# Side-chain preferences of a minibinder against a GAF domain-containing protein

The binder covered a mixed surface on its target, a GAF domain-containing protein from Comamonadaceae. Leucine, proline and methionine side chains formed a nonpolar patch, bordered by charged residues and accessible backbone groups. The 67-residue minibinder laid two helices across this surface.

Target sequence: MHDYDQLSEHLKRGGLEAGLKFLNQRVDHRFTAIYRLEDMVLHNVELIDKVDDDFDRSGLQSVPMGDSFCQFVLRDGFFRTSRTTGMEVLNGHPYQSVLESYVGLPLMSAPDKMFGTLCHFDFGEQPLTDEEFEFLQRAARLLPRYLQG

Starting binder sequence: SPSPKLKQLLRDLIVGNKQILDRILAEIAEMKKNLGKSVTEDELLAAQQFYELNEFILAFIKKMLAQ

A model of the two together, with the target as the first chain:
């Protein structure tokens, strides 16, 4: 409701960075990011780090889809966990126990075209309420209007 | 074109997504029975939108596999 209008205003005034900062301040997760999916590889478009603006994102810049939690977003329409350690479905995944919390949603630029993903994540465990997840789903429907390509 | 390993991943994702679509459809049917009681119109709409989203993802995966 009002929060959706606030997100829209931030996006209009300050683009993806402002919009993602607004999303990030709503949660305890350290990172909020948009990834573009191209040729089965996820490329970082924008990343907010609430702790360190100069965070070296080289390890998160490009991720093959088979090594990414994005494959579960494609399978289920979302992926959401507050703890990756001990999850059997993630056994052997390079980010299991590295990113302990993650929520990811698809960004659809057209009915049969996926731009990529919107995500919150952290090295530590972070809860996400159902209400905030629902807001993030609404944000994911708005964001494609502000994406190029 | 995708490698054989990537093609197999895409096929597995199609199977998984189709299973999710079936579950969402069953949930929508149950929600319709309870509309105006334990289920609001907004909740039903959200479930229908989620079904549509997964249909779009399925079409996208199929398109990638066809390349």
């Amino acid at each position: 409701m009002h929060d959706y209008d606030q997100l829209s205003e931030h996006l209009k005034r300050g683009g993806l960075e402002a919009g993602l900062k607004f999303l990030n301040q709503r949660v305890d997760h350290r990172f909020t990011a948009i990834y573009r999916l191209e040729d089965m590889v996820l490329h970082n478009v924008e990343l907010i780090d609430k702790v360190d603006d100069d965070f070296d994102r080289s390890g998160l810049q490009s991720v093959p889809m088979g090594d990414s939690f994005c494959q579960f977003v494609l399978r289920d329409g979302f992926f959401r966990t507050s703890r990756t350690t001990g999850m059997e479905v993630l056994n052997g995944h390079p980010y299991q126990s590295v990113l302990e919390s993650y929520v990811g949603l698809p960004l659809m630029s057209a009915p049969d075209k996926m731009f990529g993903t919107l995500c919150h994540f952290d090295f530590g465990e972070q809860p996400l309420t159902d209400e905030e997840f629902e807001f993030l789903q609404r944000a994911a429907r708005l964001l494609p209007r502000y994406l190029q390509g | 074109s995708p490698s054989p390993k990537l093609k197999q991943l895409l096929r597995d994702l199609i199977v998984g997504n189709k299973q999710i679509l079936d579950r969402i459809l069953a949930e929508i049917a149950e929600m319709k029975k309870n509309l105006g009681k334990s289920v609001t119109e907004d909740e039903l709409l959200a479930a229908q939108q989620f079904y549509e989203l997964n249909e779009f993802i399925l079409a996208f995966i199929k398109k990638m596999l066809a390349q």

All structures and binding effects described here came from computation, not measurement. In each round, a script mutated the best design so far, and only variants that ranked higher were carried forward.

## Helix 2 and the nonpolar patch

In round 1, L53K made predicted binding far weaker. Binder L53 had rested against target P106 and M108, whereas the lysine variant could not be placed reliably on the target. Burying a charge against these nonpolar side chains was probably too costly, and leucine was retained.

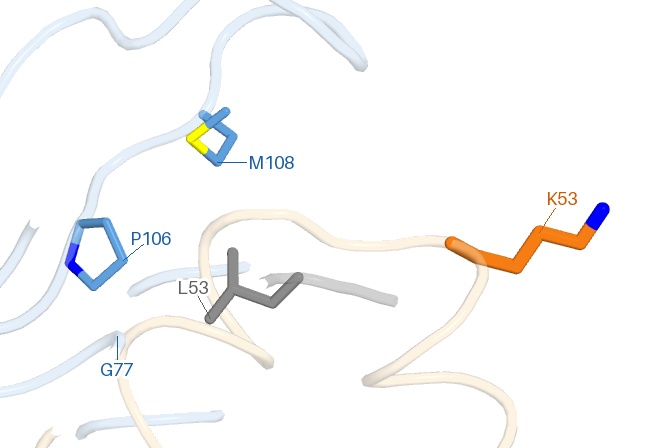
L53K laid onto the earlier design's pose near target G77, P106 and M108, with the old side chain gray, the new one orange and target residues blue. Only one of the repeated predictions is pictured each time, with dashes for its possible hydrogen bonds; the description keeps to bonds found in a majority of the models.

The effect of I57G on computed binding in round 2 was a large reduction. Binder I57 had bridged target L74, P106 and M108, and with glycine there was no dependable bound arrangement. Removing the side chain likely left a hollow in the middle of the interface, and glycine may also have loosened the helix.

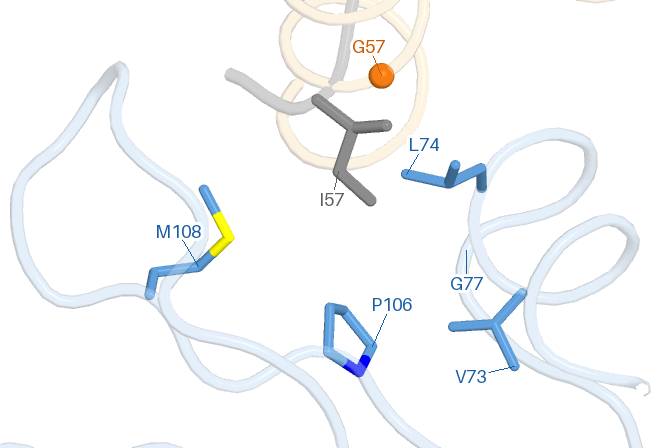
I57G beside target L74, P106 and M108.

In round 3, the F56M+F60S variant was predicted to engage the target far more strongly than the starting design, and it became the best design so far. Binder M56 kept the contact with target P111 and added M108. Binder F60 had spread over target L37, L74 and D112 through M114, while serine touched only K113 and M114 and hydrogen-bonded to the M114 backbone. Elsewhere, binder L13 gained target M65, and binder M64 moved from target M40 to L37. Replacing the rigid rings may have let the helix settle more comfortably, although neither mutation was tested alone.

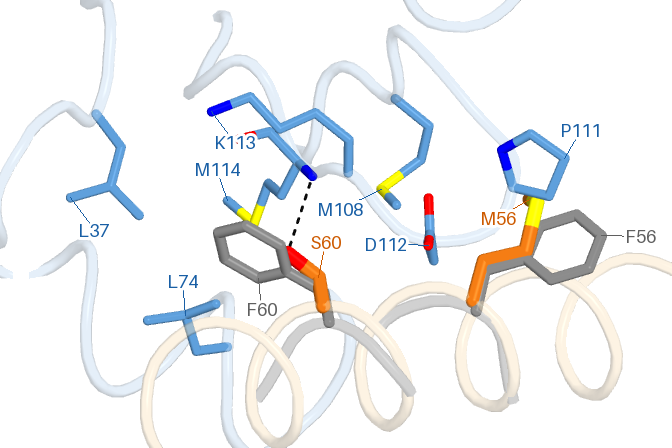
F56M+F60S with target M108, P111, K113 and M114.

## Helix 1 and the far end of helix 2

In round 4, L13W+S60Y strongly disfavored modelled binding. Binder L13 had nestled among target M65, L74 and R75, and binder S60 had bonded to the target M114 backbone. The variant gave no trustworthy complex. Either large aromatic side chain could have crowded a site that a smaller residue already filled.

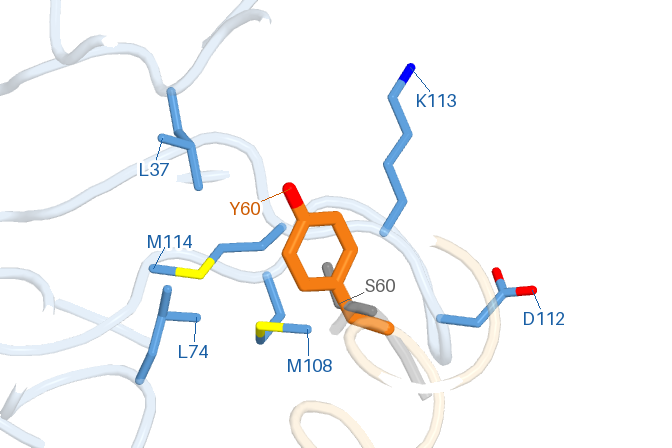
S60Y near target L37, L74, K113 and M114.

When L6Y+L9R was made in round 5, the binder was expected to bind far worse. In helix 1, L6 had lain against target M40 and L9 against target M65, but the variant's position on the target was uncertain. The tyrosine ring or the long, charged arginine may have fitted poorly beside these methionines.

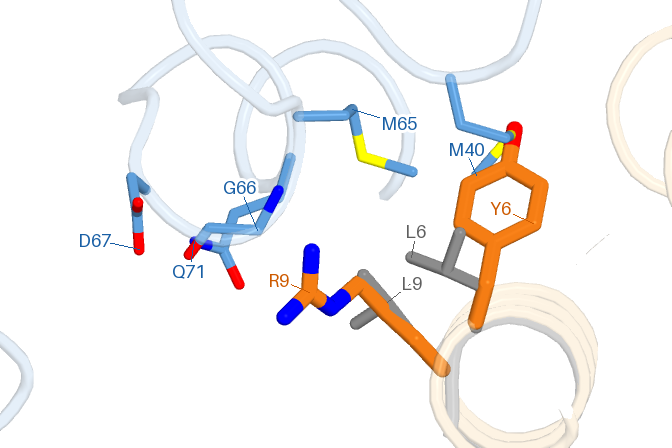
L6Y+L9R laid onto the earlier design's pose near target M40, M65 and Q71.

V15E+S60H, in round 6, made predicted binding weaker. Binder position 15 had no lasting contact with the target as either residue. Histidine preserved the serine's contacts with target K113 and M114, including the backbone hydrogen bond. Binder L13 exchanged target M65 for Q71, and binder K63 added packing and a backbone hydrogen bond with target D112. These shifts suggested that the binder had moved slightly, but did not clearly explain the decline.

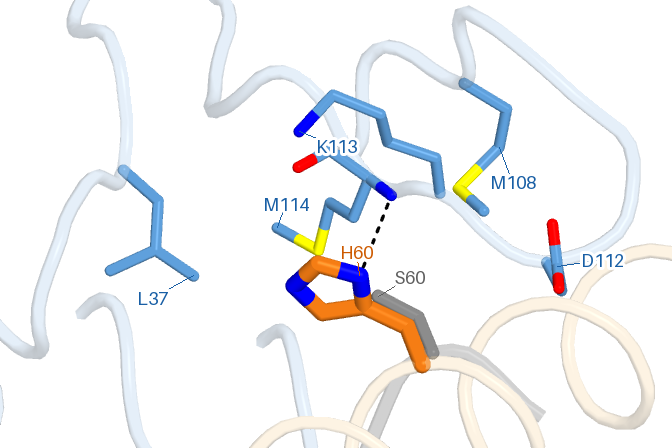
S60H beside target D112, K113 and M114.

## The polar rim and its neighbors

In round 7, the computed effect of F50V+K63Y was a large reduction in binding. Binder F50 had covered target G77 and F78, whereas valine made no consistent contact. Binder K63 had formed a salt bridge with target D112, which tyrosine only grazed. Binder N17 also lost a hydrogen bond to the target R75 backbone. Lost packing and lost charge pairing could both have contributed.

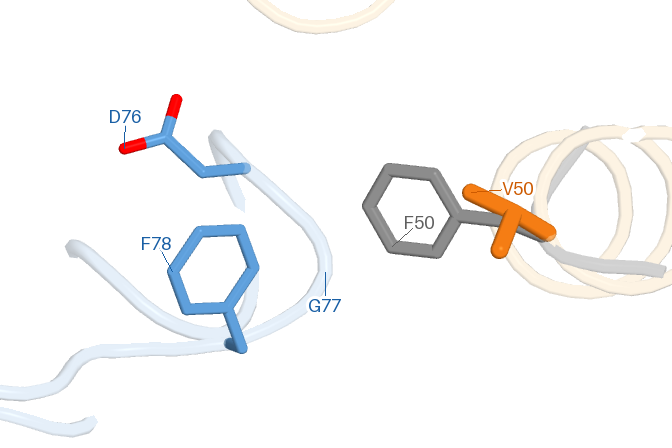
F50V near target D76, G77 and F78.

The F50Q variant of round 8 engaged the target more strongly in the model than the best design so far, and was carried forward. Glutamine gave up the ring's packing against target G77 and F78 for a hydrogen bond to target Q137. Binder N54 gained a bond to the target D76 backbone, and binder L13 and K63 gained packing against target Q71 and D112, respectively. Binder N17 again lost its bond to target R75, so that bond appeared dispensable. A long polar side chain seemed well suited to this edge.

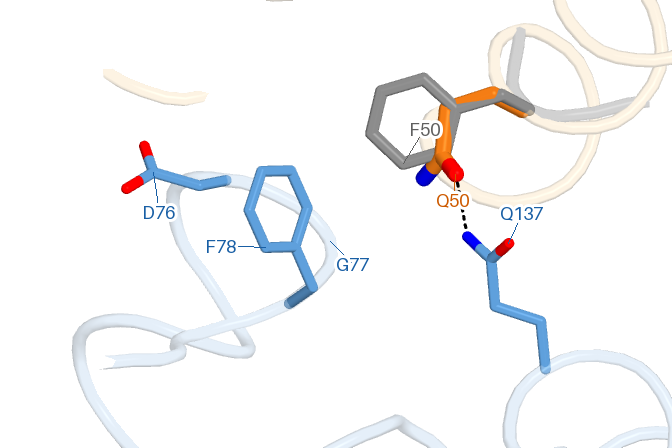
F50Q with target G77, F78 and Q137.

In round 9, I20N in helix 1 had an essentially neutral influence on predicted binding. Isoleucine had leaned on target D76, while asparagine hydrogen-bonded to D76 and the target R75 backbone. The new bonds may only have repaid the lost packing and the cost of stripping water from polar groups. Isoleucine stayed.

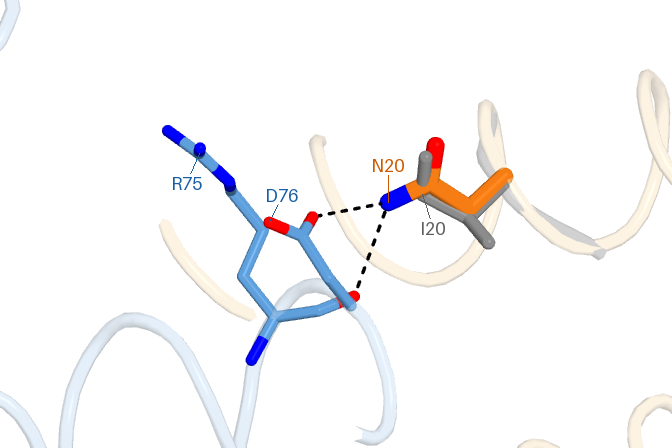
I20N beside target R75 and D76.

With L6Y+I57E in round 10, the binder was predicted to bind far worse. Binder L6 had touched target M40, and binder I57 had sat against target L74 and P106. No credible binding geometry emerged for the variant. A carboxylate in the nonpolar center was a plausible cause, although L6Y had also been part of an earlier large loss.

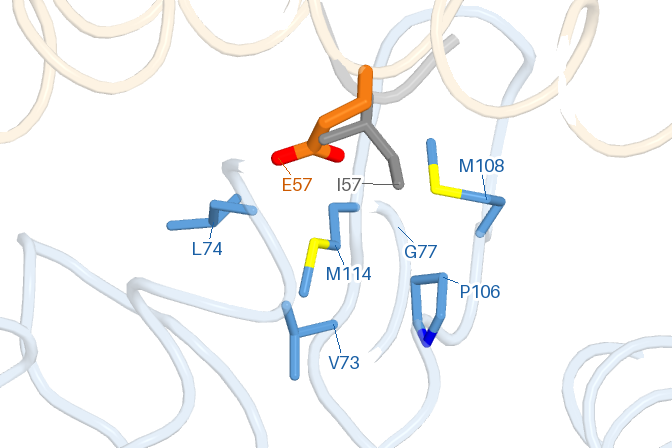
I57E laid onto the earlier design's pose near target L74, P106 and M108.

In round 11, L9H+Q49V made little difference to computed binding and was not kept. Binder H9 maintained the leucine's contact with target M65 and added a hydrogen bond to target Q71. Binder position 49 only brushed target R141, before and after. As in round 9, additional hydrogen bonding brought no evident gain, perhaps because water could satisfy the same groups.

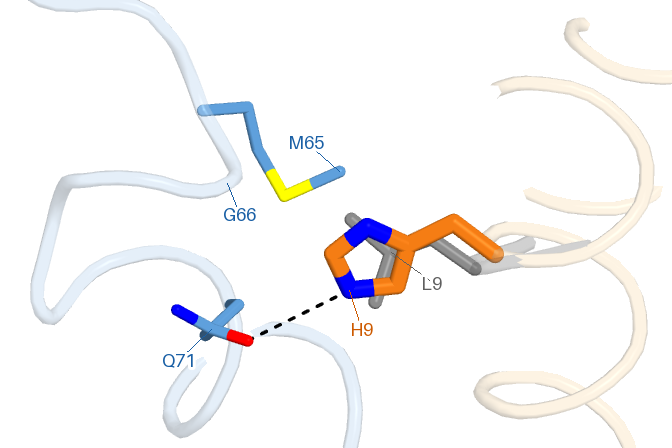
L9H near target M65, G66 and Q71.

## Hydrogen-bonding sites around the core

The effect of S60Q in round 12, judged against the best design so far, was a reduction in predicted binding. Glutamine still touched target M114 and bonded to its backbone, but no longer met K113. Binder K63 gained a bond to the target D112 backbone, and target M65 lost binder L13 while gaining binder M64. This single mutation suggested that the hydrogen bond was not sufficient, and that serine's short reach mattered too.

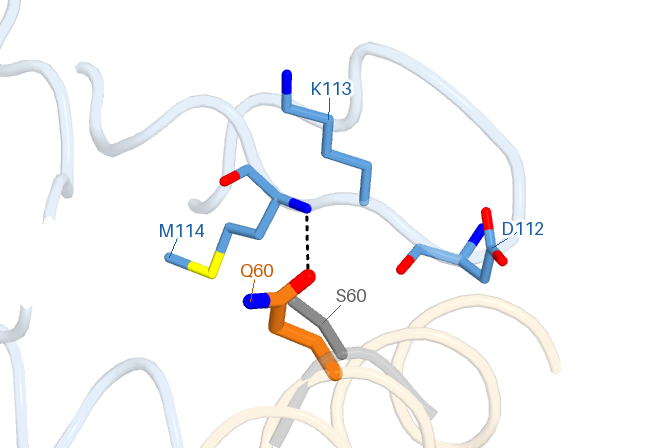
S60Q beside target D112, K113 and M114.

In round 13, the Q50S variant was computed to engage the target less strongly than the best design so far. Serine lost the hydrogen bond to target Q137 and found no stable replacement. Binder N54 switched its backbone partner from target D76 to G77, and binder L13 lost target Q71. Serine was polar but apparently too short to span this gap.

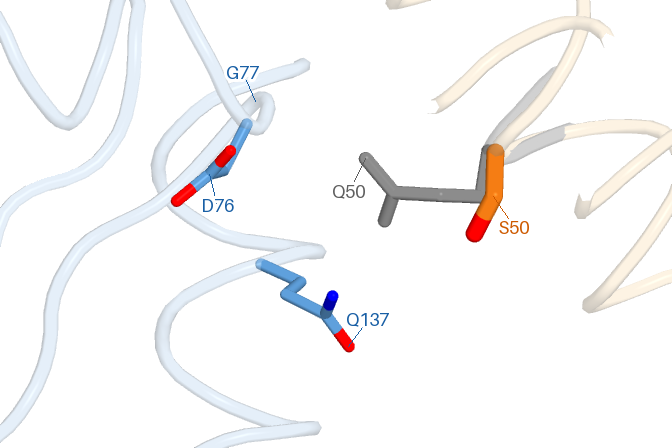
Q50S with target D76, G77 and Q137.

L13V+L53A, within the core of the interface, strongly disfavored predicted binding in round 14. Binder L13 had contacted target M65, Q71, L74 and R75, and binder L53 had covered target P106 and M108. With both shortened, the binder could not be positioned with any certainty. Lost nonpolar packing was the likely reason, though each helix's share remained unknown.

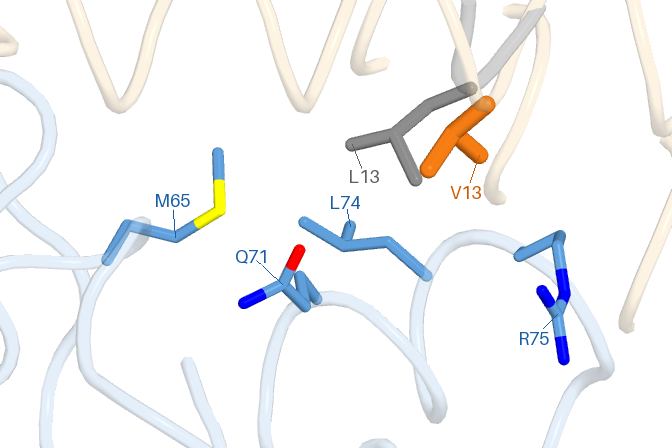
L13V laid onto the earlier design's pose near target M65, Q71, L74 and R75.

When S60N+M64Y was introduced in round 15, the binder was expected to bind far worse. Binder S60 had fitted against target K113 and M114, and binder M64, a helical turn away, against target L37. The variant's complex was too uncertain to interpret. Enlarging both residues may have kept this end of helix 2 from seating.

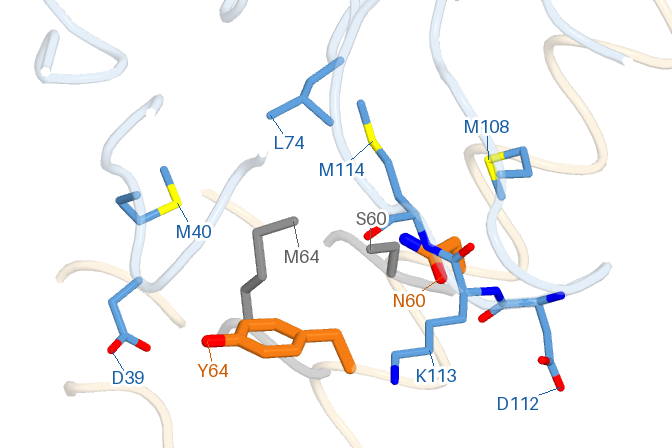
S60N+M64Y near target M40, L74, K113 and M114.

In round 16, N17W+Q49W made modelled binding far weaker. Binder N17 had hydrogen-bonded to the target L74 backbone, whereas binder Q49 had scarcely reached target R141. No well-defined placement was found for the variant. Replacing the small, bonded amide at position 17 with a bulky ring seemed the likelier problem, but the pair did not isolate it.

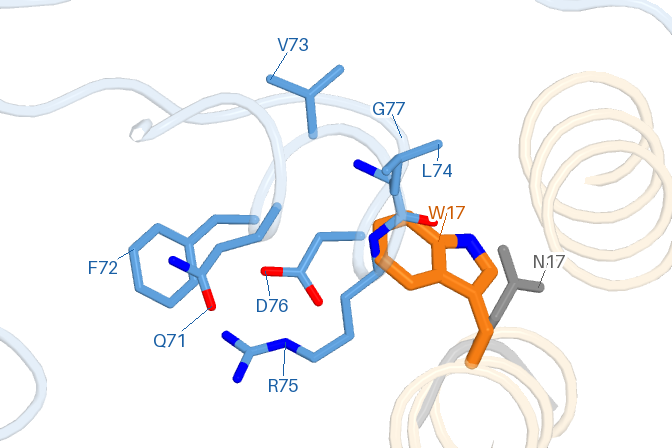
N17W laid onto the earlier design's pose near target L74, R75 and D76.

## The length of helix 1 and the adjoining face of helix 2

The predicted effect of L6E+I20T in round 17 was an improvement, and both mutations were carried forward. Binder E6 still lay against target M40, presumably through the nonpolar stretch of its side chain. Binder T20 kept the isoleucine's packing against target D76 while hydrogen-bonding to D76 and the target R75 backbone. Asparagine had made those bonds without the packing, so threonine may have benefited from combining them, although L6E could also have supplied the gain.

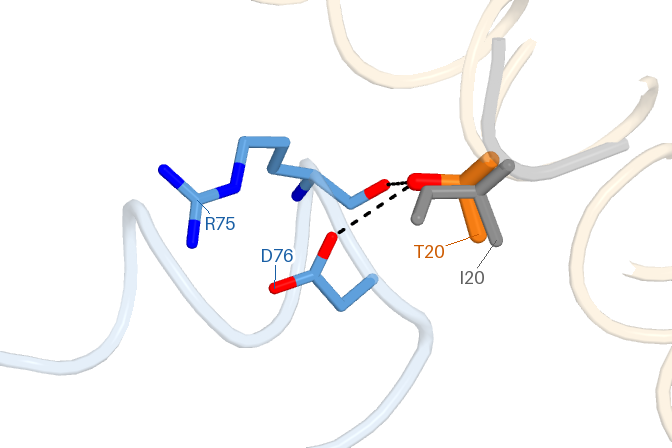
I20T beside target R75 and D76.

In round 18, the N17W+S60Y variant was predicted to engage the target far less strongly than the best design so far. Binder W17 lay over target R75 and D76, and binder Y60 over target L37 and D112 through M114, but the hydrogen bonds to the L74 and M114 backbones were gone. Binder T20 lost its bond to target R75, while binder L13 and M64 lost target M65 and L37, respectively. The rings probably made their contacts at the expense of the surrounding fit.

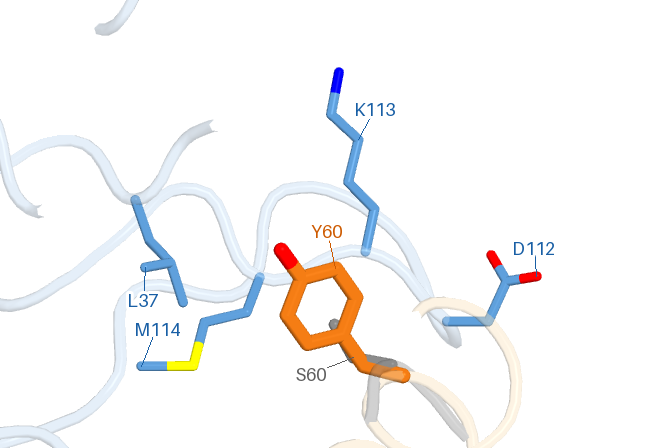
S60Y with target L37, D112, K113 and M114.

In round 19, L9H+I57L had a roughly neutral influence on computed binding and was not adopted. Binder H9 kept target M65 and both touched and hydrogen-bonded to target Q71. Binder L57 retained target P106 but traded L74 for M108 and M114. Meanwhile, binder M64 picked up target L74, and binder S60 lost its packing against target M114. The core appeared able to repack around a nonpolar residue of the same size.

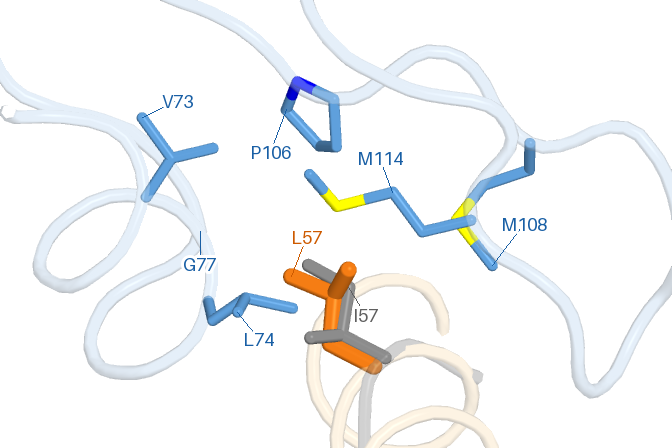
I57L among target L74, P106, M108 and M114.

## The interface as a whole

The best design overall came from round 17. It carried L6E+I20T+F50Q+F56M+F60S, ranked far above the start in predicted binding, and had a confidently modelled interface.

Final binder sequence: SPSPKEKQLLRDLIVGNKQTLDRILAEIAEMKKNLGKSVTEDELLAAQQQYELNEMILASIKKMLAQ

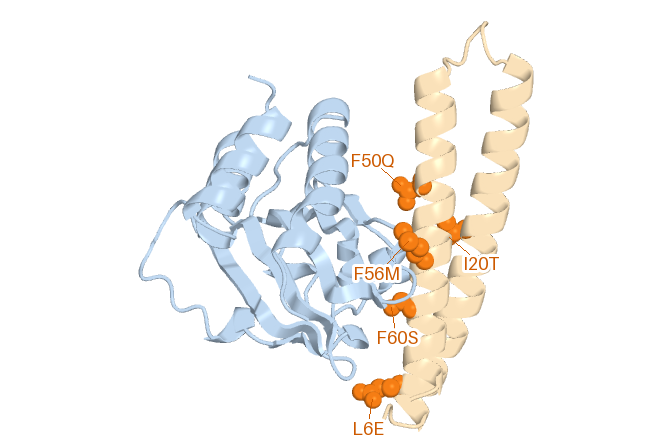
The final complex, with the target pale blue, the binder pale orange and side chains that differ from the start as orange spheres.

The predictions favored a core of medium-sized aliphatic side chains, with binder L13 against target M65 and L74, and binder L53 and I57 over the patch formed by target L74, P106 and M108. Leucine appeared acceptable at position 57, but every variant that shortened these residues or gave one a charge fared far worse.

Around that core, the predictions favored polar side chains of the appropriate length: glutamine at binder position 50 to reach target Q137, a small serine at 60 against the target M114 backbone, and asparagine at 17 against the target L74 backbone. Support for binder N17 came only from paired mutations, as did that for E6, T20, M56 and the K63 salt bridge to target D112. The changes to avoid were charges or cavities in the core, short residues at position 50, larger residues at 60, and probably bulky rings at 13 and 17. Extra hydrogen bonds at the rim did not reliably improve predicted binding, and seemed most useful when the neighboring packing was preserved.